# Design review: a minibinder for an actinomycete glutathione S-transferase

The target was a protein from Actinomycetes annotated as a glutathione S-transferase, possibly a single domain of it.

Target sequence: MTDLLHLCSEQEWATYRAAGEIVPPSLTTDGFVHLSTPEQVHLPANRLFRGRTDLVVLHVDPEALPGEVRWEPGVPGDPASMRFPHHYAAIPTGAVRRVESFPPGDDGLFG

Starting binder, 76 residues: YSEPEAIARRIMPEFLQAGLREMRALNARLKAQGLSEEEIRRRLDAFQNGFFRRMEELIEALERRLGLPGFKPEVQ

A model of the two together, with the target as the first chain:
Amino acid sequence: MTDLLHLCSEQEWATYRAAGEIVPPSLTTDGFVHLSTPEQVHLPANRLFRGRTDLVVLHVDPEALPGEVRWEPGVPGDPASMRFPHHYAAIPTGAVRRVESFPPGDDGLFG
Amino acid sequence: YSEPEAIARRIMPEFLQAGLREMRALNARLKAQGLSEEEIRRRLDAFQNGFFRRMEELIEALERRLGLPGFKPEVQ
């Protein structure tokens, strides 16, 4: 069973851990929390967070997820060829198995 | 997974890593050309969108060749 990954800042993780659940803005605006597989996480990282030095990866146990997971294009209009797991509810922090620093390479790109 | 699915899942990580190497090479070339940060961002975004289309072509070709309808990467 491969963990699913959530990208966020160190500050966001501190907030989520204190609250007991992962509630990113996408849950309100889109209805779901963004996740990715280990093989694809560099794609959203390089699309959205290029050059950021404050990111962490939350390793989420998919068996601990309480809500529905749908495998969908990352954003509307993206090709159906690359699908990402979207969790349609907040994620309890108890589902996080580990937290890993996720720095970019010297060129500012991730992966 | 079935044998065709296992083959497709084995190819996908290598394809994604090759795309990352191409993106890094592009980034280095654009910086050497002296393009602005904003223009480099736009060119890298365009590269990534084109890469997703190449991924779609690969998946469709695999489906036809291996009889694996609707293959998608999954975690469960």
């Amino acid at each position: 069973m491969t963990d699913l990954l959530h990208l966020c800042s160190e500050q966001e993780w501190a907030t989520y851990r204190a609250a007991g659940e992962i509630v990113p803005p996408s849950l309100t605006t889109d209805g779901f929390v963004h996740l990715s597989t280990p093989e694809q996480v560099h794609l959203p990282a390089n699309r959205l967070f290029r050059g950021r030095t404050d990111l962490v990866v939350l390793h989420v146990d998919p068996e601990a997820l309480p809500g529905e997971v749908r495998w969908e294009p990352g954003v509307p209009g993206d090709p159906a060829s690359m699908r990402f797991p979207h969790h349609y509810a907040a994620i309890p922090t108890g589902a996080v198995r580990r937290v890993e620093s996720f720095p970019p390479g010297d060129d500012g790109l991730f992966g | 997974y079935s044998e065709p699915e296992a083959i497709a899942r084995r190819i996908m990580p290598e394809f994604l890593q090759a795309g990352l190497r191409e993106m890094r090479a592009l980034n280095a070339r654009l910086k050497a050309q002296g393009l602005s940060e904003e223009e480099i961002r736009r060119r890298l975004d365009a590269f990534q969108n084109g890469f997703f289309r190449r991924m779609e072509e690969l998946i469709e070709a695999l489906e036809r060749r291996l009889g694996l309808p609707g293959f998608k990467p999954e975690v469960q």

The target's site comprised a helical stretch from Glu39 to Arg47, the nearby Arg50, a loop from Gly77 to Arg83 flanked by the strand residues Trp71 and Phe84, and the C-terminal tail around Asp107 and Leu109. The binder met it with two helices and a C-terminal loop.

Every verdict on binding came from a predicted interface, so structures and outcomes alike were computed, not measured. Each design was made from the best design so far and compared with it, and swaps were kept only where stated.

## Arg24Leu

The Arg24Leu design's predicted affinity was far lower than that of the starting binder. On helix 1, Arg24 had formed a salt bridge with the target's Asp107 and hydrogen bonds to the backbone of Leu109 and Gly111. Leucine can do neither, which may explain why the binder could no longer be placed reliably.

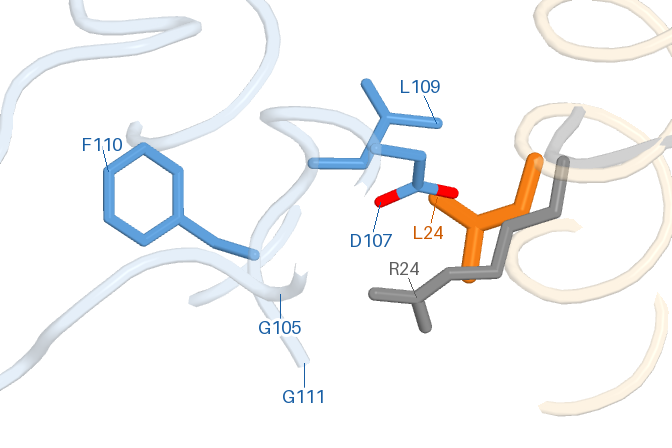
Arg24Leu laid onto the earlier pose, with the old side chain gray, the new one orange, and target residues including Asp107, Leu109 and Gly111 blue. Throughout, dashed lines are the polar contacts of just the one model drawn; only those that persist from model to model count as bonds in the text.

## Ile59Thr

When Ile59Thr was introduced, the computed verdict was essentially no change. Ile59, on helix 2, had rested against the target's Ser81, which the smaller, more polar threonine only grazed. That contact apparently mattered little, and isoleucine stayed.

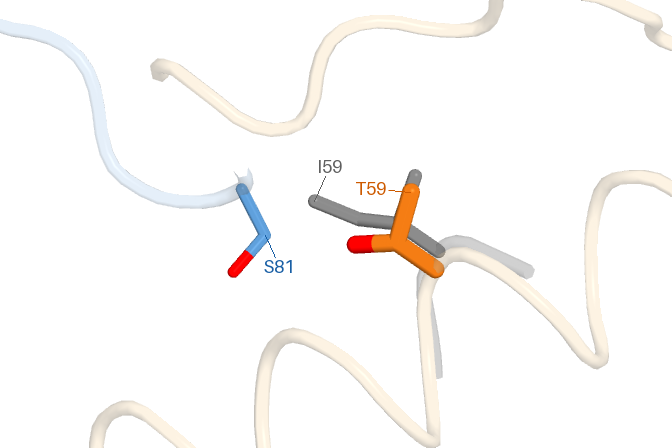
Ile59Thr beside the target's Ser81.

## Lys72Asn

With Lys72Asn introduced, predicted affinity rose. Lys72, in the binder's loop, had held a positive charge near the target's Arg83. Neutral asparagine settled against that arginine, probably relieved of the repulsion. Elsewhere, the binder's Glu74 reached target Trp71, while its Arg41 eased away from target Arg50. The swap was kept.

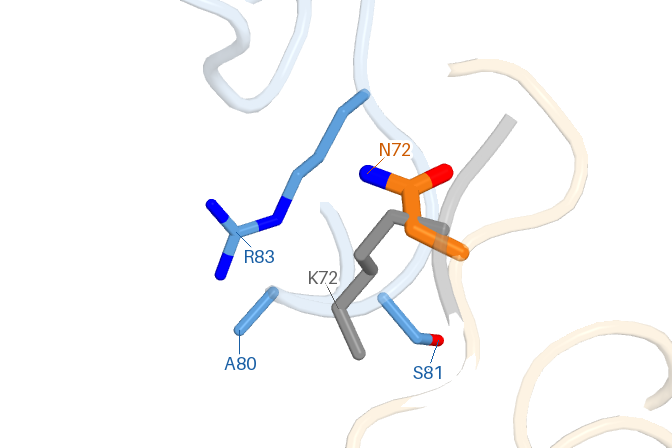
Lys72Asn with the target's Ala80, Ser81 and Arg83.

## Glu74Phe

Following Glu74Phe, the modelled complex showed improved binding. This loop glutamate had hydrogen-bonded to the target's Thr37 and Gln40 and touched Trp71. Phenylalanine gave up those bonds and nestled among Gln40, Trp71 and Met82, while the binder's Phe52 gained contact with target Phe84. Covering this largely nonpolar patch seemed worth more than the polar bonds, and Phe74 was carried forward.

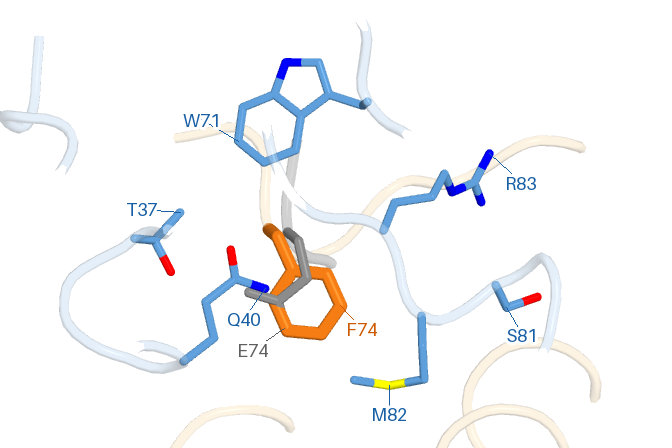
Glu74Phe among the target's Thr37, Gln40, Trp71 and Met82.

## Arg24Asn

The Arg24Asn design's predicted binding was far weaker than that of the best design so far. Asparagine is polar but short and uncharged. From helix 1 it only brushed the target's Leu109, losing the salt bridge to Asp107 and the bonds to the tail's backbone. Polarity alone appeared insufficient here.

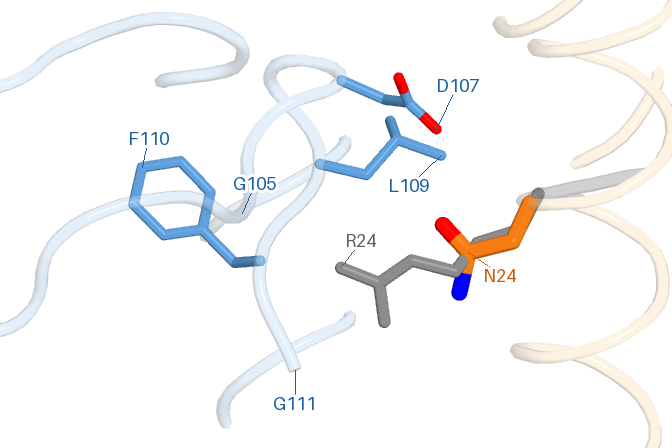
Arg24Asn facing the target's Asp107, Leu109 and Gly111.

## Leu20Val + Gln48Arg + Phe52Arg

Predicted binding with Leu20Val + Gln48Arg + Phe52Arg worsened sharply, and no dependable binding mode emerged. On helix 1, Leu20 had touched the target's His42 and Gly111. On helix 2, Gln48 had bonded to the backbone of target Leu43, and Phe52 had lain among Leu43, Pro79, Met82 and Phe84. New positive charges near that greasy patch and the target's Arg47 were plausibly unfavorable, but the swaps' effects could not be separated.

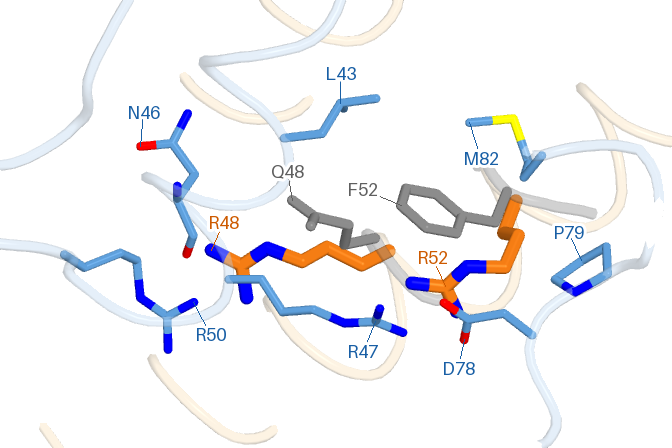
Gln48Arg and Phe52Arg laid onto the earlier pose, near the target's Leu43, Arg47, Pro79 and Met82.

## Arg24Met

The Arg24Met design's computed affinity was lower. Methionine preserved the nonpolar contact with the target's Leu109 but none of arginine's polar bonds. The setback was smaller than with leucine or asparagine, suggesting that a long, flexible chain did part of the job and the charged tip did the rest.

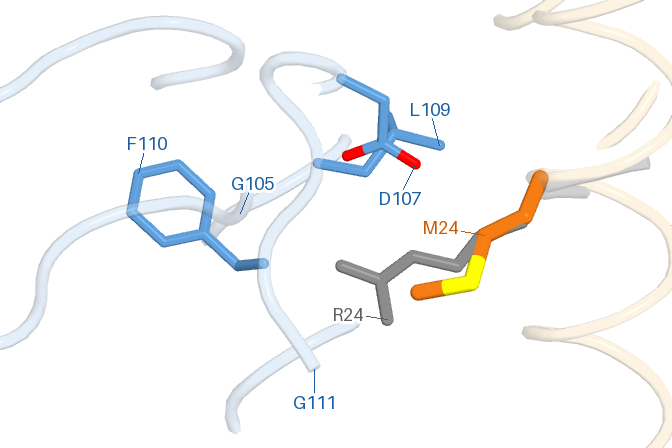
Arg24Met with the target's Asp107, Leu109 and Gly111.

## Glu56Val

For Glu56Val, the predicted verdict was impairment. Glu56, on helix 2, had lain against the target's Pro79 and Ser81. Valine kept both and added Met82, but the binder's Phe52 lost touch with target Asp78 and Pro79, and its Asn49 lost a hydrogen bond to target Arg47. The branched side chain may have disturbed how the helix sat.

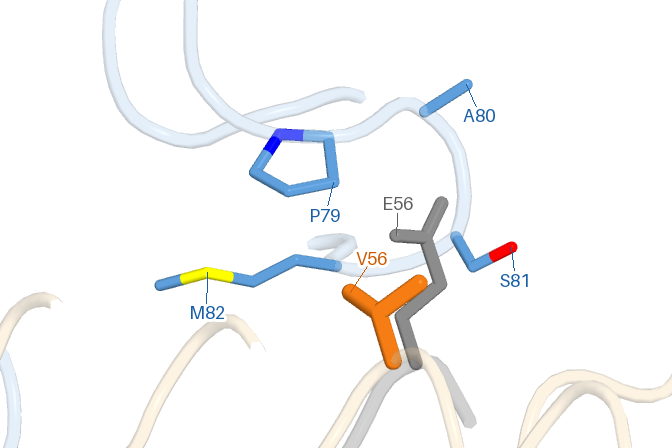
Glu56Val beside the target's Pro79, Ser81 and Met82.

## Asn27Ile

With Asn27Ile in helix 1, modelled affinity fell. Asparagine had hydrogen-bonded to the backbone of the target's Asp107 and leaned on Leu109. Isoleucine touched Asp107 but had no side-chain donor to offer, a likely reason for the decline. The binder's Met23 and Phe52 also lost contacts.

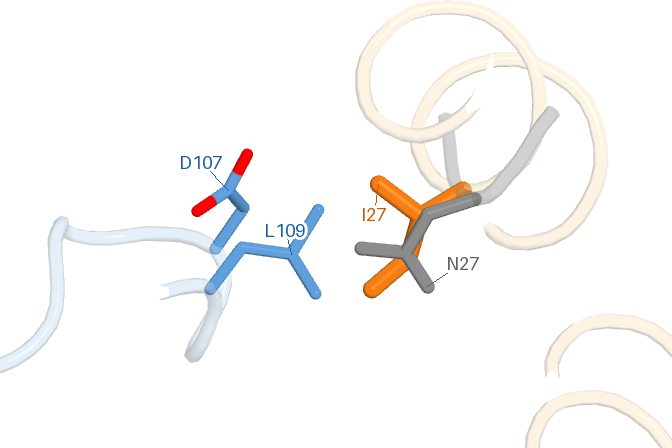
Asn27Ile with the target's Asp107 and Leu109.

## Arg53Pro

Following Arg53Pro, the complex showed impaired binding in the prediction. Both residues only skimmed the target's Pro79, so direct contacts explained little. Proline lacks the backbone hydrogen a helix relies on and may have distorted helix 2, where neighboring Phe52 parted from the target's Phe84.

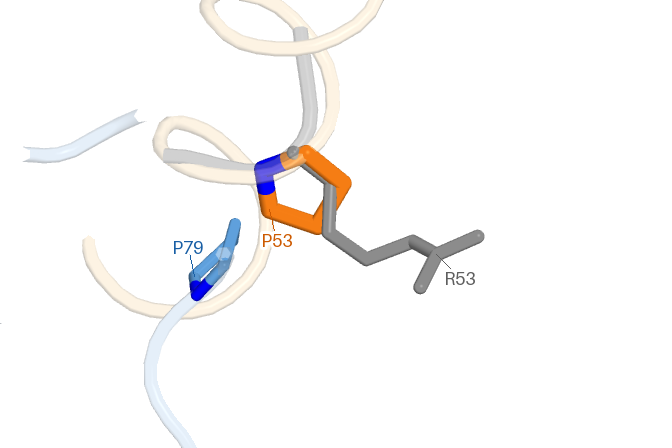
Arg53Pro near the target's Pro79.

## Arg53Trp

The Arg53Trp design was predicted to bind more strongly than the best design so far. Tryptophan lay against the target's Pro79, which arginine had hardly reached, and the binder's Glu56 gained a hydrogen bond to the backbone of target Ser81. Aromatic faces pair well with proline rings, which probably helped. Trp53 was retained.

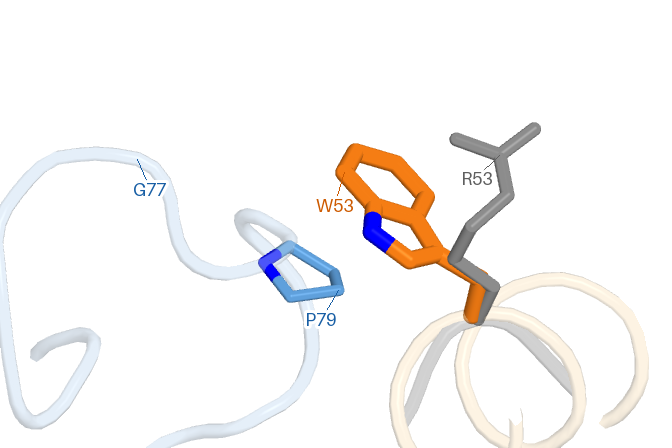
Arg53Trp with the target's Gly77 and Pro79.

## Phe52Arg

Computed binding with Phe52Arg worsened greatly, and the binder's position became uncertain. Phenylalanine had reached from helix 2 to the target's Leu43, Arg47, Asp78, Pro79, Met82 and Phe84. Burying a charge in this mostly hydrophobic patch was presumably costly, and could have sufficed to spoil the earlier triple swap.

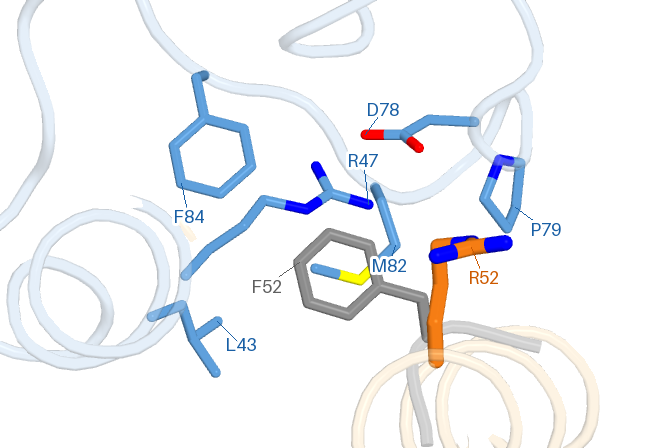
Phe52Arg laid onto the earlier pose, among the target's Leu43, Pro79, Met82 and Phe84.

## Leu20Ala

The Leu20Ala design's predicted affinity was about the same. Alanine largely withdrew from the target's His42 and Gly111, and the binder's Asn27 lost its backbone bond to target Asp107. Bulk at this helix 1 position seemed dispensable, but with no gain, leucine stayed.

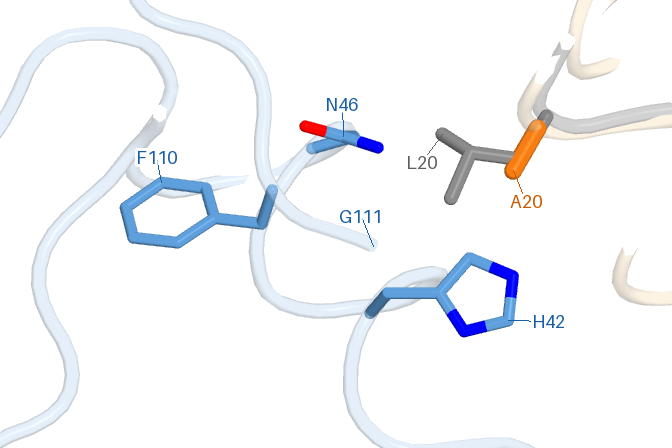
Leu20Ala near the target's His42 and Gly111.

## Arg41Asp + Glu60Lys + Val75Glu

When Arg41Asp + Glu60Lys + Val75Glu was introduced, the computed verdict was improvement. On helix 2, Arg41 had scarcely met the target's like-charged Arg50, whereas aspartate formed a salt bridge and a backbone hydrogen bond with it. Further along, Lys60 grazed target Ser81, where glutamate had made no lasting contact. In the loop, Glu75 touched target Trp71 as valine had, while the binder's Gln76 lost its contacts. The new charge pair was a plausible cause, though no design isolated it. All three swaps were kept.

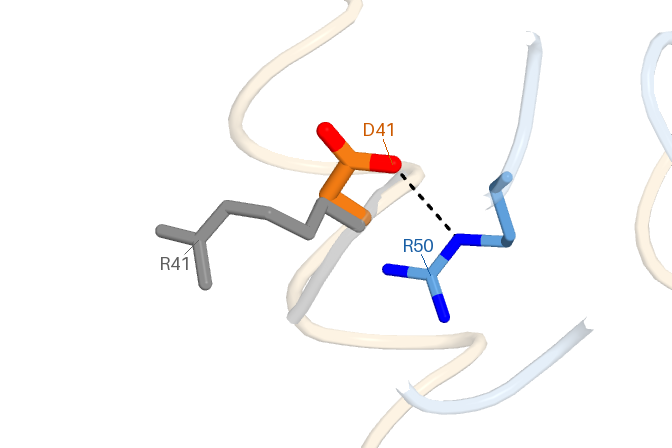
Arg41Asp facing the target's Arg50.

## Phe52Met

With Phe52Met introduced, predicted affinity held roughly steady. Methionine kept only the target's Pro79 and Met82, but the binder's Gln48 and Phe51 took up contact with target Leu43, perhaps compensating. Set beside the arginine result, this suggested that hydrophobicity mattered more than an aromatic ring. Phenylalanine remained.

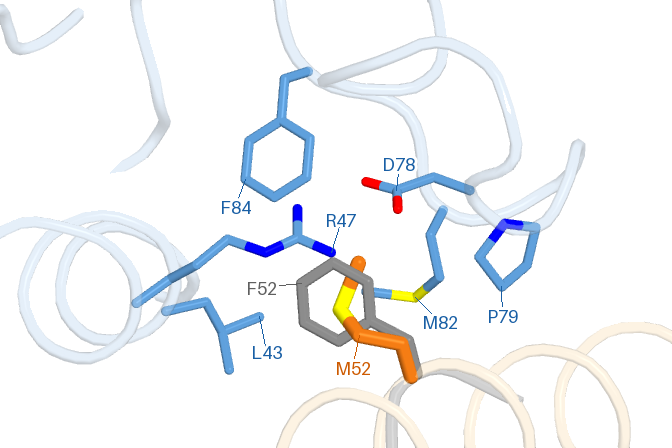
Phe52Met among the target's Leu43, Pro79, Met82 and Phe84.

## Phe74Tyr

Following Phe74Tyr, the modelled complex bound less well. Tyrosine still met the target's Gln40 and Trp71 but lost Met82, and the binder's Phe52 and Glu56 also shed contacts. The added hydroxyl may have shifted the ring out of a snug fit.

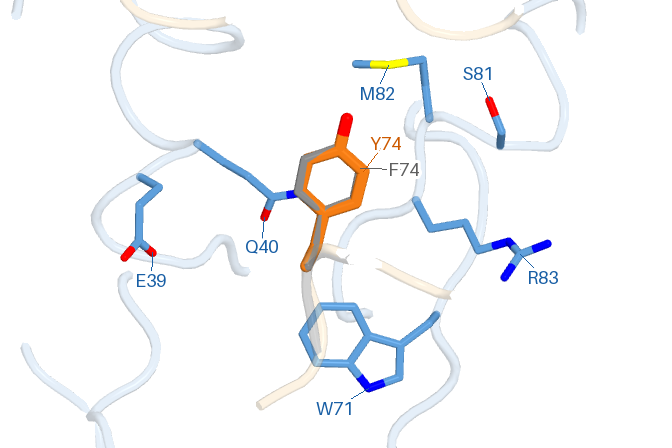
Phe74Tyr with the target's Gln40, Trp71 and Met82.

## Pro13Lys + Phe74Leu + Glu75Phe

Predicted binding of the Pro13Lys + Phe74Leu + Glu75Phe design was weaker than that of the best design so far. On helix 1, Lys13 lost proline's faint contact with the target's Glu39. In the loop, Leu74 held target Met82 but not Gln40 or Trp71, and Phe75 met Trp71 as glutamate had. New hydrogen bonds to the target's backbone elsewhere apparently did not compensate. Losing the ring at position 74 may have contributed, but was not tested alone.

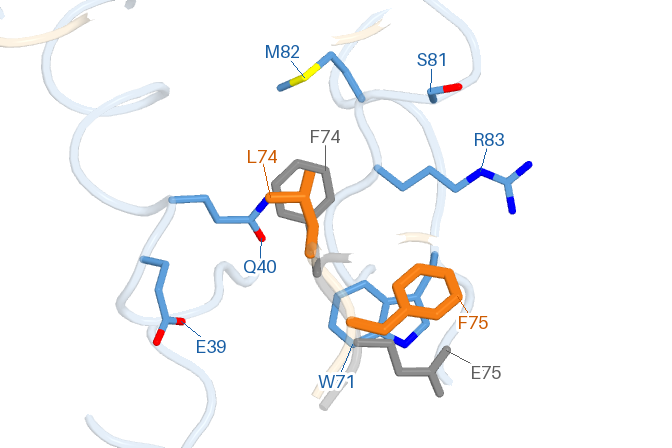
Phe74Leu and Glu75Phe near the target's Gln40, Trp71 and Met82.

## Leu20Ala + Met55Arg + Glu56Asp

Modelled binding with Leu20Ala + Met55Arg + Glu56Asp worsened severely. On helix 2, Arg55 kept methionine's contact with the target's Met82 and bonded to the backbone of Ser81, while the shorter Asp56 lost glutamate's bond to that backbone. On helix 1, Ala20 hardly reached target His42, and Asn27 and Lys31 both released the backbone of target Asp107. Since Leu20Ala alone had been tolerated earlier, the helix 2 swaps or the combination were the likelier cause.

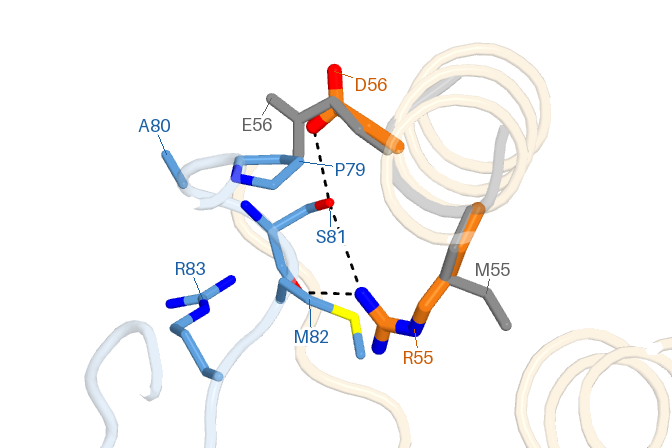
Met55Arg and Glu56Asp beside the target's Pro79, Ser81, Met82 and Arg83.

## Asn27Val + Lys60Gln + Pro73Arg

The Asn27Val + Lys60Gln + Pro73Arg design's expected affinity was far lower. Val27 still touched the target's Leu109, but neither it nor the binder's Lys31 bonded to the backbone of target Asp107. Gln60 on helix 2 and Arg73 in the loop lost only marginal contacts, with target Ser81 and Glu39 respectively. The missing hydrogen bonds echoed Asn27Ile, although removing proline might also have loosened the loop.

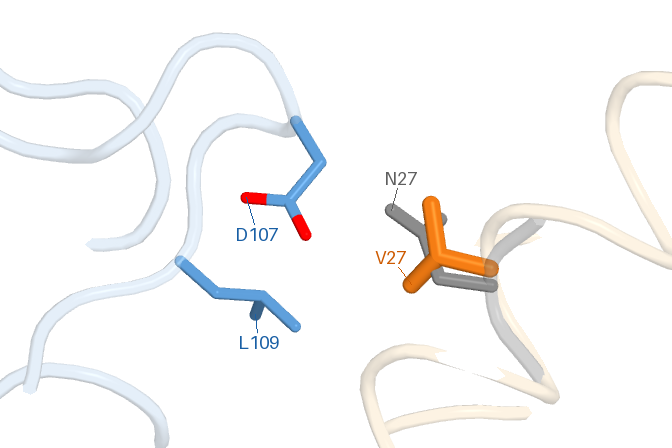
Asn27Val with the target's Asp107 and Leu109.

## The best design and what this target wants

The best design overall carried Arg41Asp + Arg53Trp + Glu60Lys + Lys72Asn + Glu74Phe + Val75Glu. Its predicted binding was far better than the starting binder's, and its interface was modelled with confidence.

Final sequence: YSEPEAIARRIMPEFLQAGLREMRALNARLKAQGLSEEEIDRRLDAFQNGFFWRMEELIKALERRLGLPGFNPFEQ

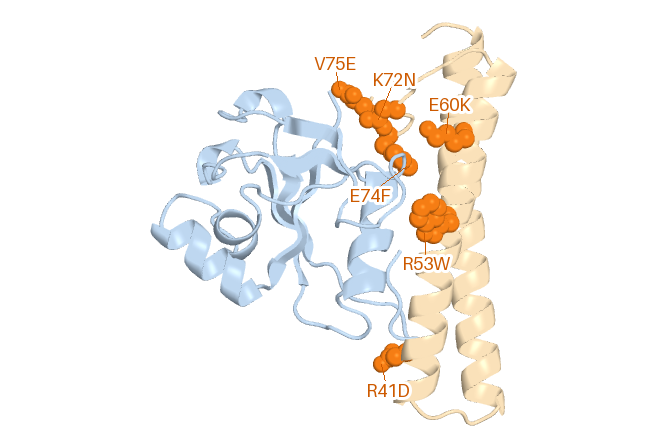
The whole final complex, with the target pale blue, the binder pale orange, and side chains that differ from the start as orange spheres.

At the target's tail, the predictions favored polar side chains able to reach Asp107 and the exposed backbone. The binder's Arg24 outperformed leucine, asparagine and methionine, and both designs that made Asn27 hydrophobic lost ground.

Around the target's Pro79, Met82 and Trp71, they favored hydrophobic cover: phenylalanine or methionine at binder position 52, tryptophan at 53 and phenylalanine at 74, with glutamate alongside at 56. Near the target's arginines they favored removing positive charge, with asparagine at 72 facing Arg83 and, less certainly, aspartate at 41 facing Arg50. Binder positions 20 and 59 each tolerated a smaller residue.

The predictions argued against replacing the binder's Arg24, giving up hydrogen bonding at 27, or placing arginine at 52, proline at 53, valine at 56 or tyrosine at 74.